# A helical minibinder against a Single Cache domain protein

The surface this binder covers is a patchwork of loops, short helical segments and strand residues on a Single Cache domain-containing protein from Alcaligenaceae. It offers prolines, aromatic rings and aliphatic side chains for packing, along with polar side chains and the accessible backbone of several glycines.

Target sequence: MTTRRNKWLSALLSGCAVLAVGTVQASSMVVSSEGAQAQISQQQQRVHQLLTKAVAHIRKNGPSAVNDFTHDPEFIDRDLYVYSLSPAGQMLSSGGWSAGLIGQNVLEETDDSGQPFFKQMLKKAKQDSEGSIEYYWFNPNDGQDEIKITYFEVVDGIVVAVGFFPGYPTEEQAKQMLELAVSEYFANPTLALRKFRNKQGEFRRQDQYVFVLDKAQRKVVLNPAFSENNDISVDDITDVQGQHFLRDMLEQASPNSIQAIDYWWLSPETRQVEHRRAFYQQVGDQVIAVGTNVFPGSEE

Starting binder, 84 residues: MMSAREFVREVIEEFLRRLRAGGEDSREVAREALQRLMDYGEGVDDDEDYALVVLAQNRVTGRLAGIPEERVIKTAENLLRHLE

A model of the two together, with the target as the first chain:
Amino acid sequence: MTTRRNKWLSALLSGCAVLAVGTVQASSMVVSSEGAQAQISQQQQRVHQLLTKAVAHIRKNGPSAVNDFTHDPEFIDRDLYVYSLSPAGQMLSSGGWSAGLIGQNVLEETDDSGQPFFKQMLKKAKQDSEGSIEYYWFNPNDGQDEIKITYFEVVDGIVVAVGFFPGYPTEEQAKQMLELAVSEYFANPTLALRKFRNKQGEFRRQDQYVFVLDKAQRKVVLNPAFSENNDISVDDITDVQGQHFLRDMLEQASPNSIQAIDYWWLSPETRQVEHRRAFYQQVGDQVIAVGTNVFPGSEE
Amino acid sequence: MMSAREFVREVIEEFLRRLRAGGEDSREVAREALQRLMDYGEGVDDDEDYALVVLAQNRVTGRLAGIPEERVIKTAENLLRHLE
Repeated sequence: MTTRRNKWLSALLSGCAVLAVGTVQASSMVVSSEGAQAQISQQQQRVHQLLTKAVAHIRKNGPSAVNDFTHDPEFIDRDLYVYSLSPAGQMLSSGGWSAGLIGQNVLEETDDSGQPFFKQMLKKAKQDSEGSIEYYWFNPNDGQDEIKITYFEVVDGIVVAVGFFPGYPTEEQAKQMLELAVSEYFANPTLALRKFRNKQGEFRRQDQYVFVLDKAQRKVVLNPAFSENNDISVDDITDVQGQHFLRDMLEQASPNSIQAIDYWWLSPETRQVEHRRAFYQQVGDQVIAVGTNVFPGSEE
Repeated sequence: MMSAREFVREVIEEFLRRLRAGGEDSREVAREALQRLMDYGEGVDDDEDYALVVLAQNRVTGRLAGIPEERVIKTAENLLRHLE
């Protein structure tokens, strides 16, 4: 049923309501790139809205109303759909391709990493009556199994679920983007920087993008998270926890290895704190980095 | 201009016709149907019309995800009935 290509971990999504500290620059907002980060936060809101609607529908109309999730466009919100499971693990309804599993017991289904995610979901549902889980699932947009984050709630003994694809490349893809960026910069810095700025280019993919720091000048050379290149000092930038992550990257970067750093960044577009991981390497006087969002339970 | 409902019906009917006729790789038939639905969906502004296109995508996608052909045929037939 499921094909395997990547490793990953399942987890509950945790709220990240952390107050912004006063050292964060107002110009950290990315005006023209309300891209993957804002989209992910909006998808989470849409998932919760659709899940609430689906639960209310069952409460009002009874258990047989789950059949509406399979064919009624009302329960499709663009790429989001609703599915439902019995307490025993039978697929009852699905607006997704798993409609082909209706009437089957899905407890033994696994994702690409061998995770029995339906069984795990049902176990969590018995304990808490609501929650979330992360697993690989076939995404028709890309023709590949991708990480899906699914929220669920129990109503009248039925598990009702809505998930979304955050649509992010893996950490391995972030490292591969960094390796290519380092190679391109080494060969021709001027051309590389133009490629890094290209919004339609290979160095910008949803929540992954290249940014560049100057080690000698201690300044940001290029960062798509900033609306313009206004002579920004790495010493002036902190995350919401007060970490000087850009300064630390300059001090720890090496030409001989890729290193990583985690930071927590307030998105101006979504007004949510996002957990970021940047992979970085020194090239001459520059530090080249690629950041990616880290989702709850992907590791820790 | 063909409505989303009319377009989806046409794509699903052709998908079913090709699967029932046999002689083709059913995964290739599904990929072609999915591509037609995705191309059409890029031009759809109405949310309800887009939702219908997504339902159709999800029915043909089952074959690519490994759902047996006979179950994919059944779910696609069920979608057509709900479009009537």

All structures and binding effects described here are computed with a model rather than measured.

In the starting design, helix 3 of the binder runs from the target's P73, I76 and R78, past G95 and G96, to W97, F138 and P140. The following loop meets the target's W97, G100 and L101, and helix 4 reaches its Q104, A99 and H71. Each variant makes one substitution in the binder and is compared with the best design so far, initially the starting design.

## The loop beside the target's W97

I67N, in the loop after helix 3, decreases predicted affinity. The isoleucine rests against the target's W97, G100 and L101. Asparagine stays against W97 and hydrogen-bonds to its backbone, but gives up G100 and L101. Elsewhere, binder R71 gains a hydrogen bond to target Q104, while binder R59 loses its bond to the backbone of target G96. The new polar interactions apparently do not repay what is lost, and I67 stays.

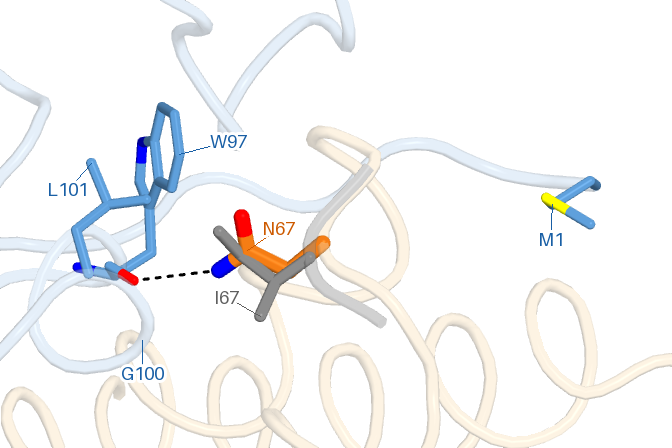
I67N, with the old side chain in gray, the new one in orange, and target residues including W97, G100 and L101 in blue. Each close-up shows one of several predicted models, with close polar atoms joined by dashes; the text goes by what most predictions agree on, which may be fewer bonds.

## Along helix 3

With A51F, predicted affinity decreases sharply. The alanine's methyl group sits against the target's P73 and I76, whereas the phenylalanine variant cannot be placed on the target with confidence. A likely reading is that the helix lies too close to the surface here to admit an aromatic ring.

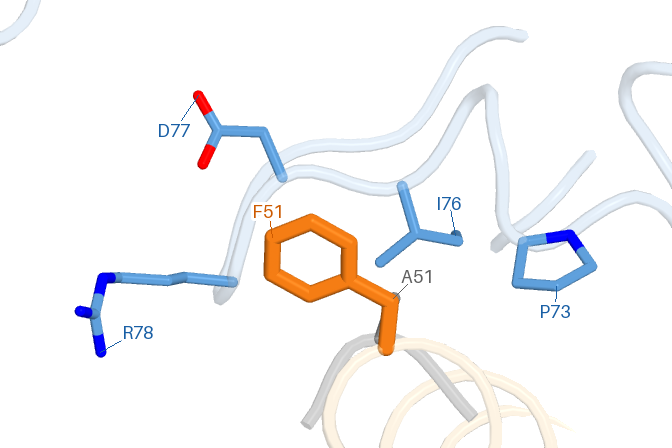
A51F beside target residues P73, I76, D77 and R78.

A51E, at the same position, also lowers predicted affinity, though less severely. Glutamate still meets the target's P73 and I76, but the binder shifts its position. The longer side chain may need more room, and its charge is a poor match for these nonpolar neighbors.

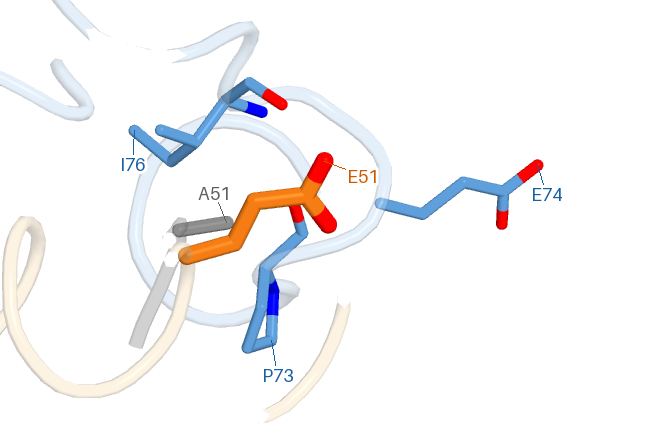
A51E with the target's P73, E74 and I76.

A51V brings a large decrease in predicted affinity. Valine keeps the contacts with target P73 and I76, and binder L79 now reaches target H71, but binder V54 comes away from I76 and binder L55 from P73. Because valine branches next to the backbone, it may prop the helix off the surface where a flexible glutamate could bend aside. Alanine, the smallest residue tried here, is retained.

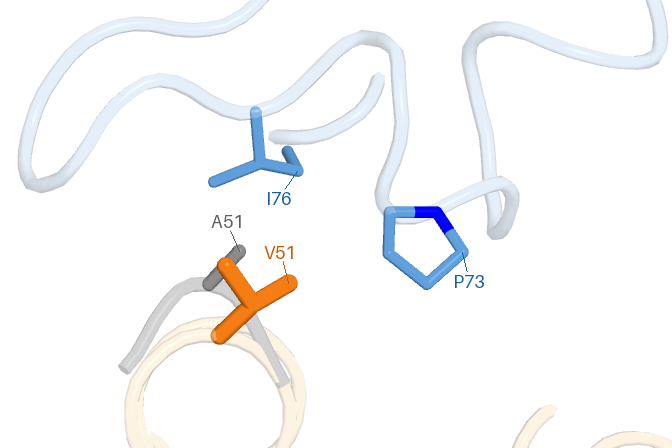
A51V against the target's P73 and I76.

One helical turn along, L55Y decreases predicted affinity. Leucine contacts the target's P73, I76 and G95. Tyrosine keeps I76 and G95, trades P73 for T70, H71 and D72, and hydrogen-bonds to the backbone of target F69 and D72. Binder E48 also settles against P73. These richer contacts do not explain the result, although burying a polar hydroxyl may carry a cost. L55 stays.

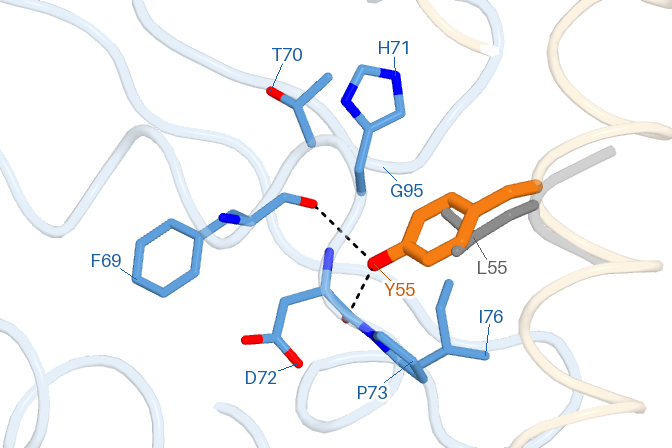
L55Y among target residues F69, T70, H71, D72, P73, I76 and G95.

Predicted affinity falls steeply with V54L. Either side chain lies against the target's I76 and R78, but with leucine the binder moves. Its Y50 leaves target R78 and its T61 leaves target F138, while its R59 picks up target A99. Even a little extra bulk here seems able to unseat contacts far along the helix, and valine is kept.

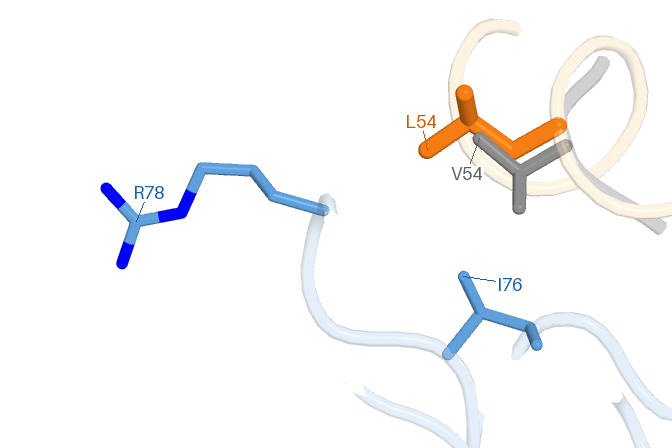
V54L next to the target's I76 and R78.

T61L, toward the far end of helix 3, reduces predicted affinity. Threonine touches the target's F138 and P140. Leucine holds only P140, and the binder's nearby L64 loses F138 as well. The compact threonine probably lets this part of the helix sit against the aromatic ring, so a more hydrophobic residue need not fit better. T61 remains.

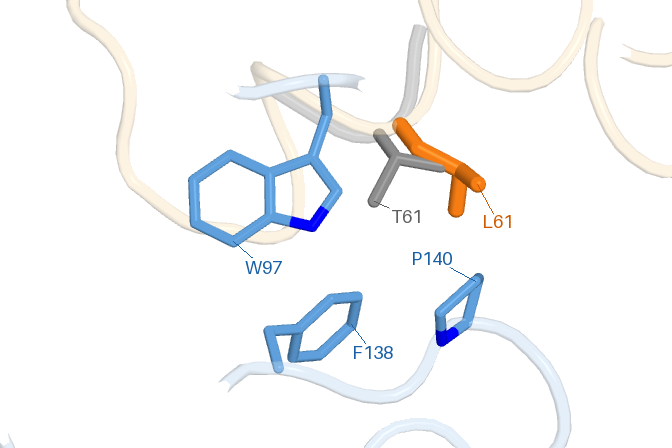
T61L with target residues W97, F138 and P140.

R59Y causes a large drop in predicted affinity. From the middle of the interface, arginine hydrogen-bonds to the backbone of the target's T70 and G96. With tyrosine, no reliable binding arrangement emerges. Arginine's flexible chain ends in several hydrogen-bond donors, and a rigid ring with a hydroxyl presumably cannot bridge these separate stretches of backbone. The arginine is retained.

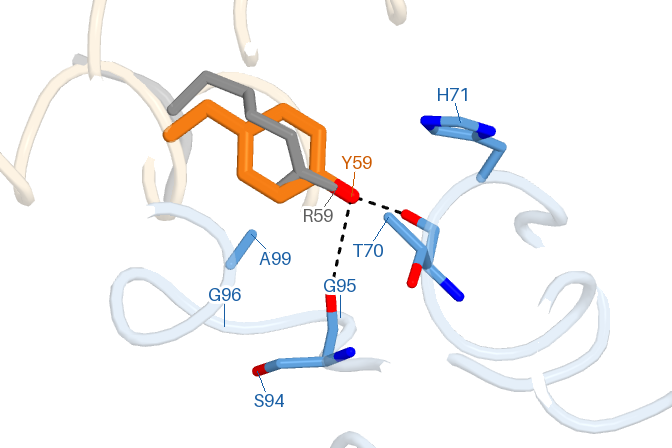
R59Y near the target's T70, H71, S94, G95, G96 and A99.

Near the start of helix 3, E48V decreases predicted affinity greatly. Glutamate only grazes the target's P73, yet the valine variant has no dependable placement on the target. So slight a contact does not account for the effect. Valine's low preference for helices is one possible cause, and the substitution is dropped.

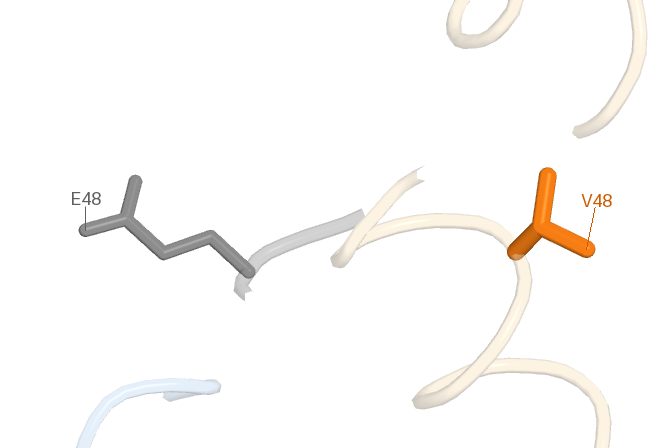
E48V, with the variant laid onto the earlier design's pose and no target residue close enough to draw.

At the same position, E48Y increases predicted affinity. Tyrosine turns the glancing contact with target P73 into real packing. Aromatic faces pair well with proline rings, which plausibly explains the gain. Removing the negative charge is evidently not sufficient, since valine does that too. E48Y is carried forward, and this variant becomes the best design so far.

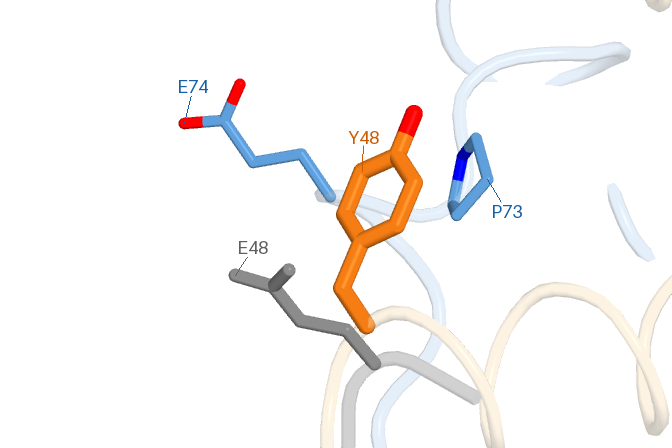
E48Y beside the target's P73 and E74.

## The end of helix 3 and the adjoining loop

A65W, made in the design carrying Y48, sharply lowers predicted affinity. Alanine sits against the target's W97 and F138. Tryptophan has the same partners, but binder T61 loses its contact with target P140. The large indole may crowd a spot that a methyl group already fills, pushing the neighboring turn of helix away. A65 is kept.

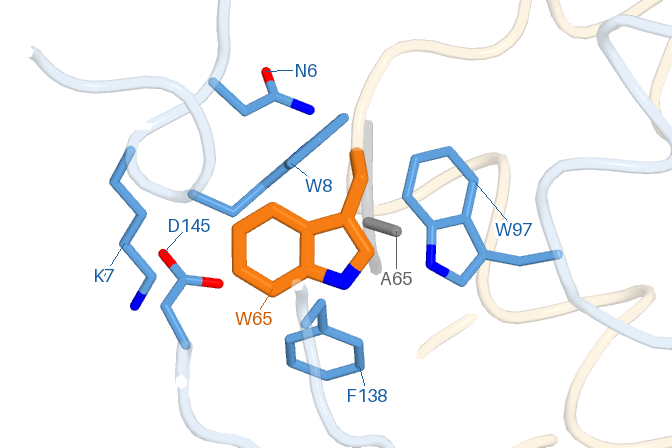
A65W with target residues including W97, F138 and D145.

Predicted affinity decreases with I67T. Where isoleucine lies against the target's W97, G100 and L101, threonine merely brushes W97 and G100. It shares isoleucine's branching but is shorter and more polar. Together with I67N, this suggests that the loop needs enough nonpolar bulk to span the patch, and isoleucine again stays.

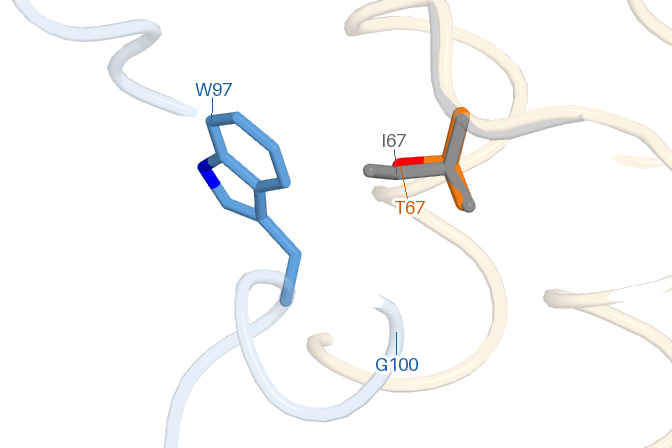
I67T near the target's W97 and G100, with the old binder laid onto the new pose.

## Around the target's H71 and P140

In helix 4, L79Q produces a large decrease in predicted affinity. Leucine makes only marginal contact with target H71, and glutamine is similarly tenuous against T70 and H71. The losses appear farther away, where binder T61 parts from target W97 and P140. The local contacts explain little, but leucine may help hold the binder's helices in register. It is retained.

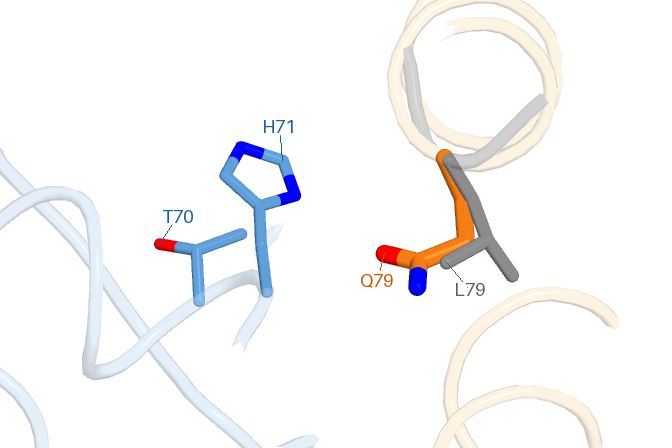
L79Q near the target's T70 and H71, with the old binder laid onto the new pose.

L34E, in helix 2, strongly reduces predicted affinity. In the best design so far, leucine just skims the target's P140, and with glutamate the model finds no convincing bound arrangement. A charge here may disturb the binder's own hydrophobic packing or be costly to bury beside the proline, but the contacts cannot settle this. L34 stays.

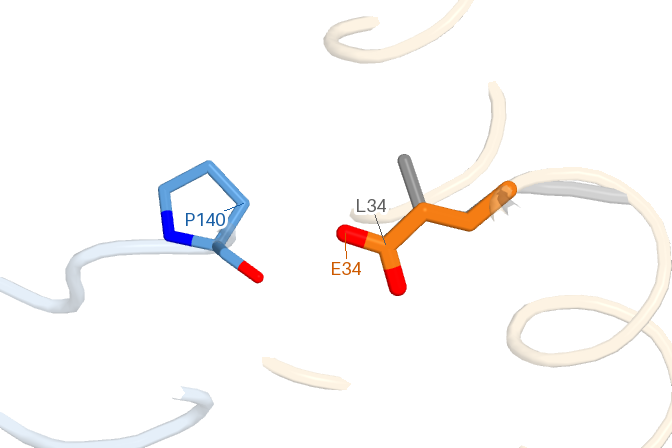
L34E beside the target's P140, with the variant laid onto the earlier design's pose.

Back in helix 3, R59N decreases predicted affinity. Arginine's hydrogen bonds to the backbone of target T70 and G96 disappear, and asparagine finds no stable partner on the target. The binder shifts, so that its L79 leans on target H71 and its H82 hydrogen-bonds to that residue. Asparagine can donate hydrogen bonds but is probably too short. Taken with R59Y, this points to a need for both reach and suitably arranged donors, and R59 remains.

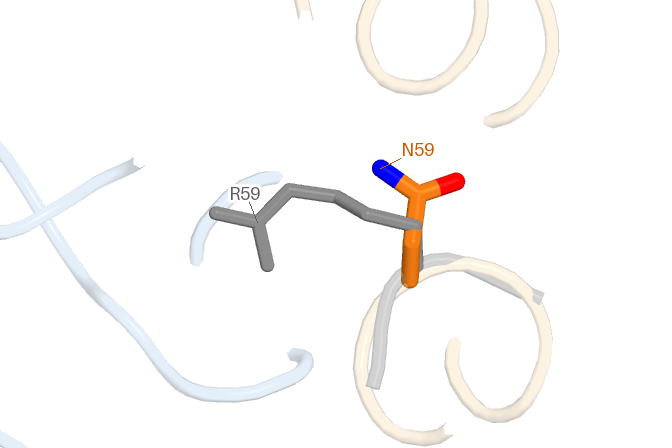
R59N, with the old binder laid onto the new pose and no target residue close enough to draw.

With N78E, in helix 4, predicted affinity increases. Asparagine scarcely reaches the target's H71, whereas the longer glutamate lies against it. Binder R59 gains a hydrogen bond to H71 and binder R71 gains packing against target G100, while binder L55 loses target G95. The extra reach may seat the binder more closely around the histidine. Electrostatic attraction could contribute if the histidine is protonated, but the modelled contact is packing rather than a salt bridge. N78E is kept.

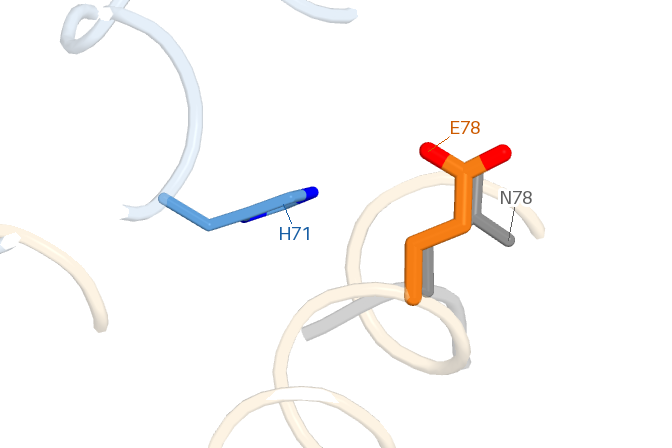
N78E beside the target's H71.

## The interface as a whole

The best design overall combines E48Y and N78E. Its predicted affinity is far higher than that of the starting design, and its interface is modelled with confidence.

Final sequence: MMSAREFVREVIEEFLRRLRAGGEDSREVAREALQRLMDYGEGVDDDYDYALVVLAQNRVTGRLAGIPEERVIKTAEELLRHLE

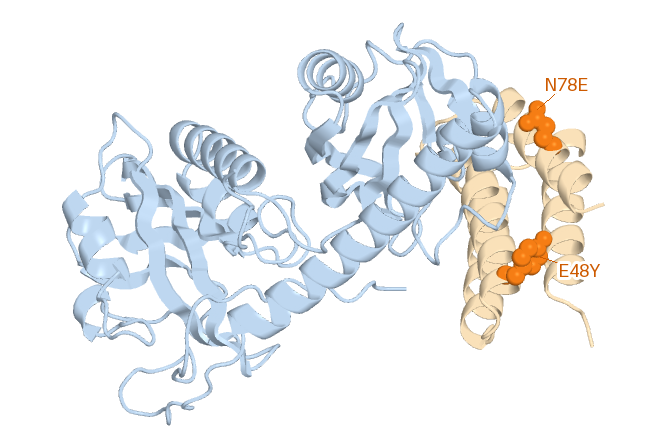
The final complex, with the target in pale blue, the binder in pale orange, and the side chains introduced by E48Y and N78E as orange spheres.

The predictions favor a binder whose helix 3 lies close against this target. Alanine suits binder position 51, facing target P73 and I76, and position 65, facing target W97 and F138. Between them, the binder's V54 and L55 cover target I76, and its compact T61 meets target W97, F138 and P140. Every larger side chain tried at these positions lowers predicted affinity.

In the middle of the interface, the predictions favor arginine at binder position 59, which in the final design hydrogen-bonds to target H71 and to the backbone of T70, G95 and G96. Binder N58, R71 and H82 also bond to the target's backbone, although no variant tests them. In the loop, position 67 does best with the nonpolar bulk of isoleucine across target W97, G100 and L101.

The predicted gains lie at the rim, with an aromatic ring at binder position 48 against target P73 and a glutamate at position 78 against target H71. Light contact alone does not make a position free to change, however. The predictions argue against valine at 48, against polar or charged replacements for the binder's L34, I67 and L79, and against added bulk where helix 3 already fits closely.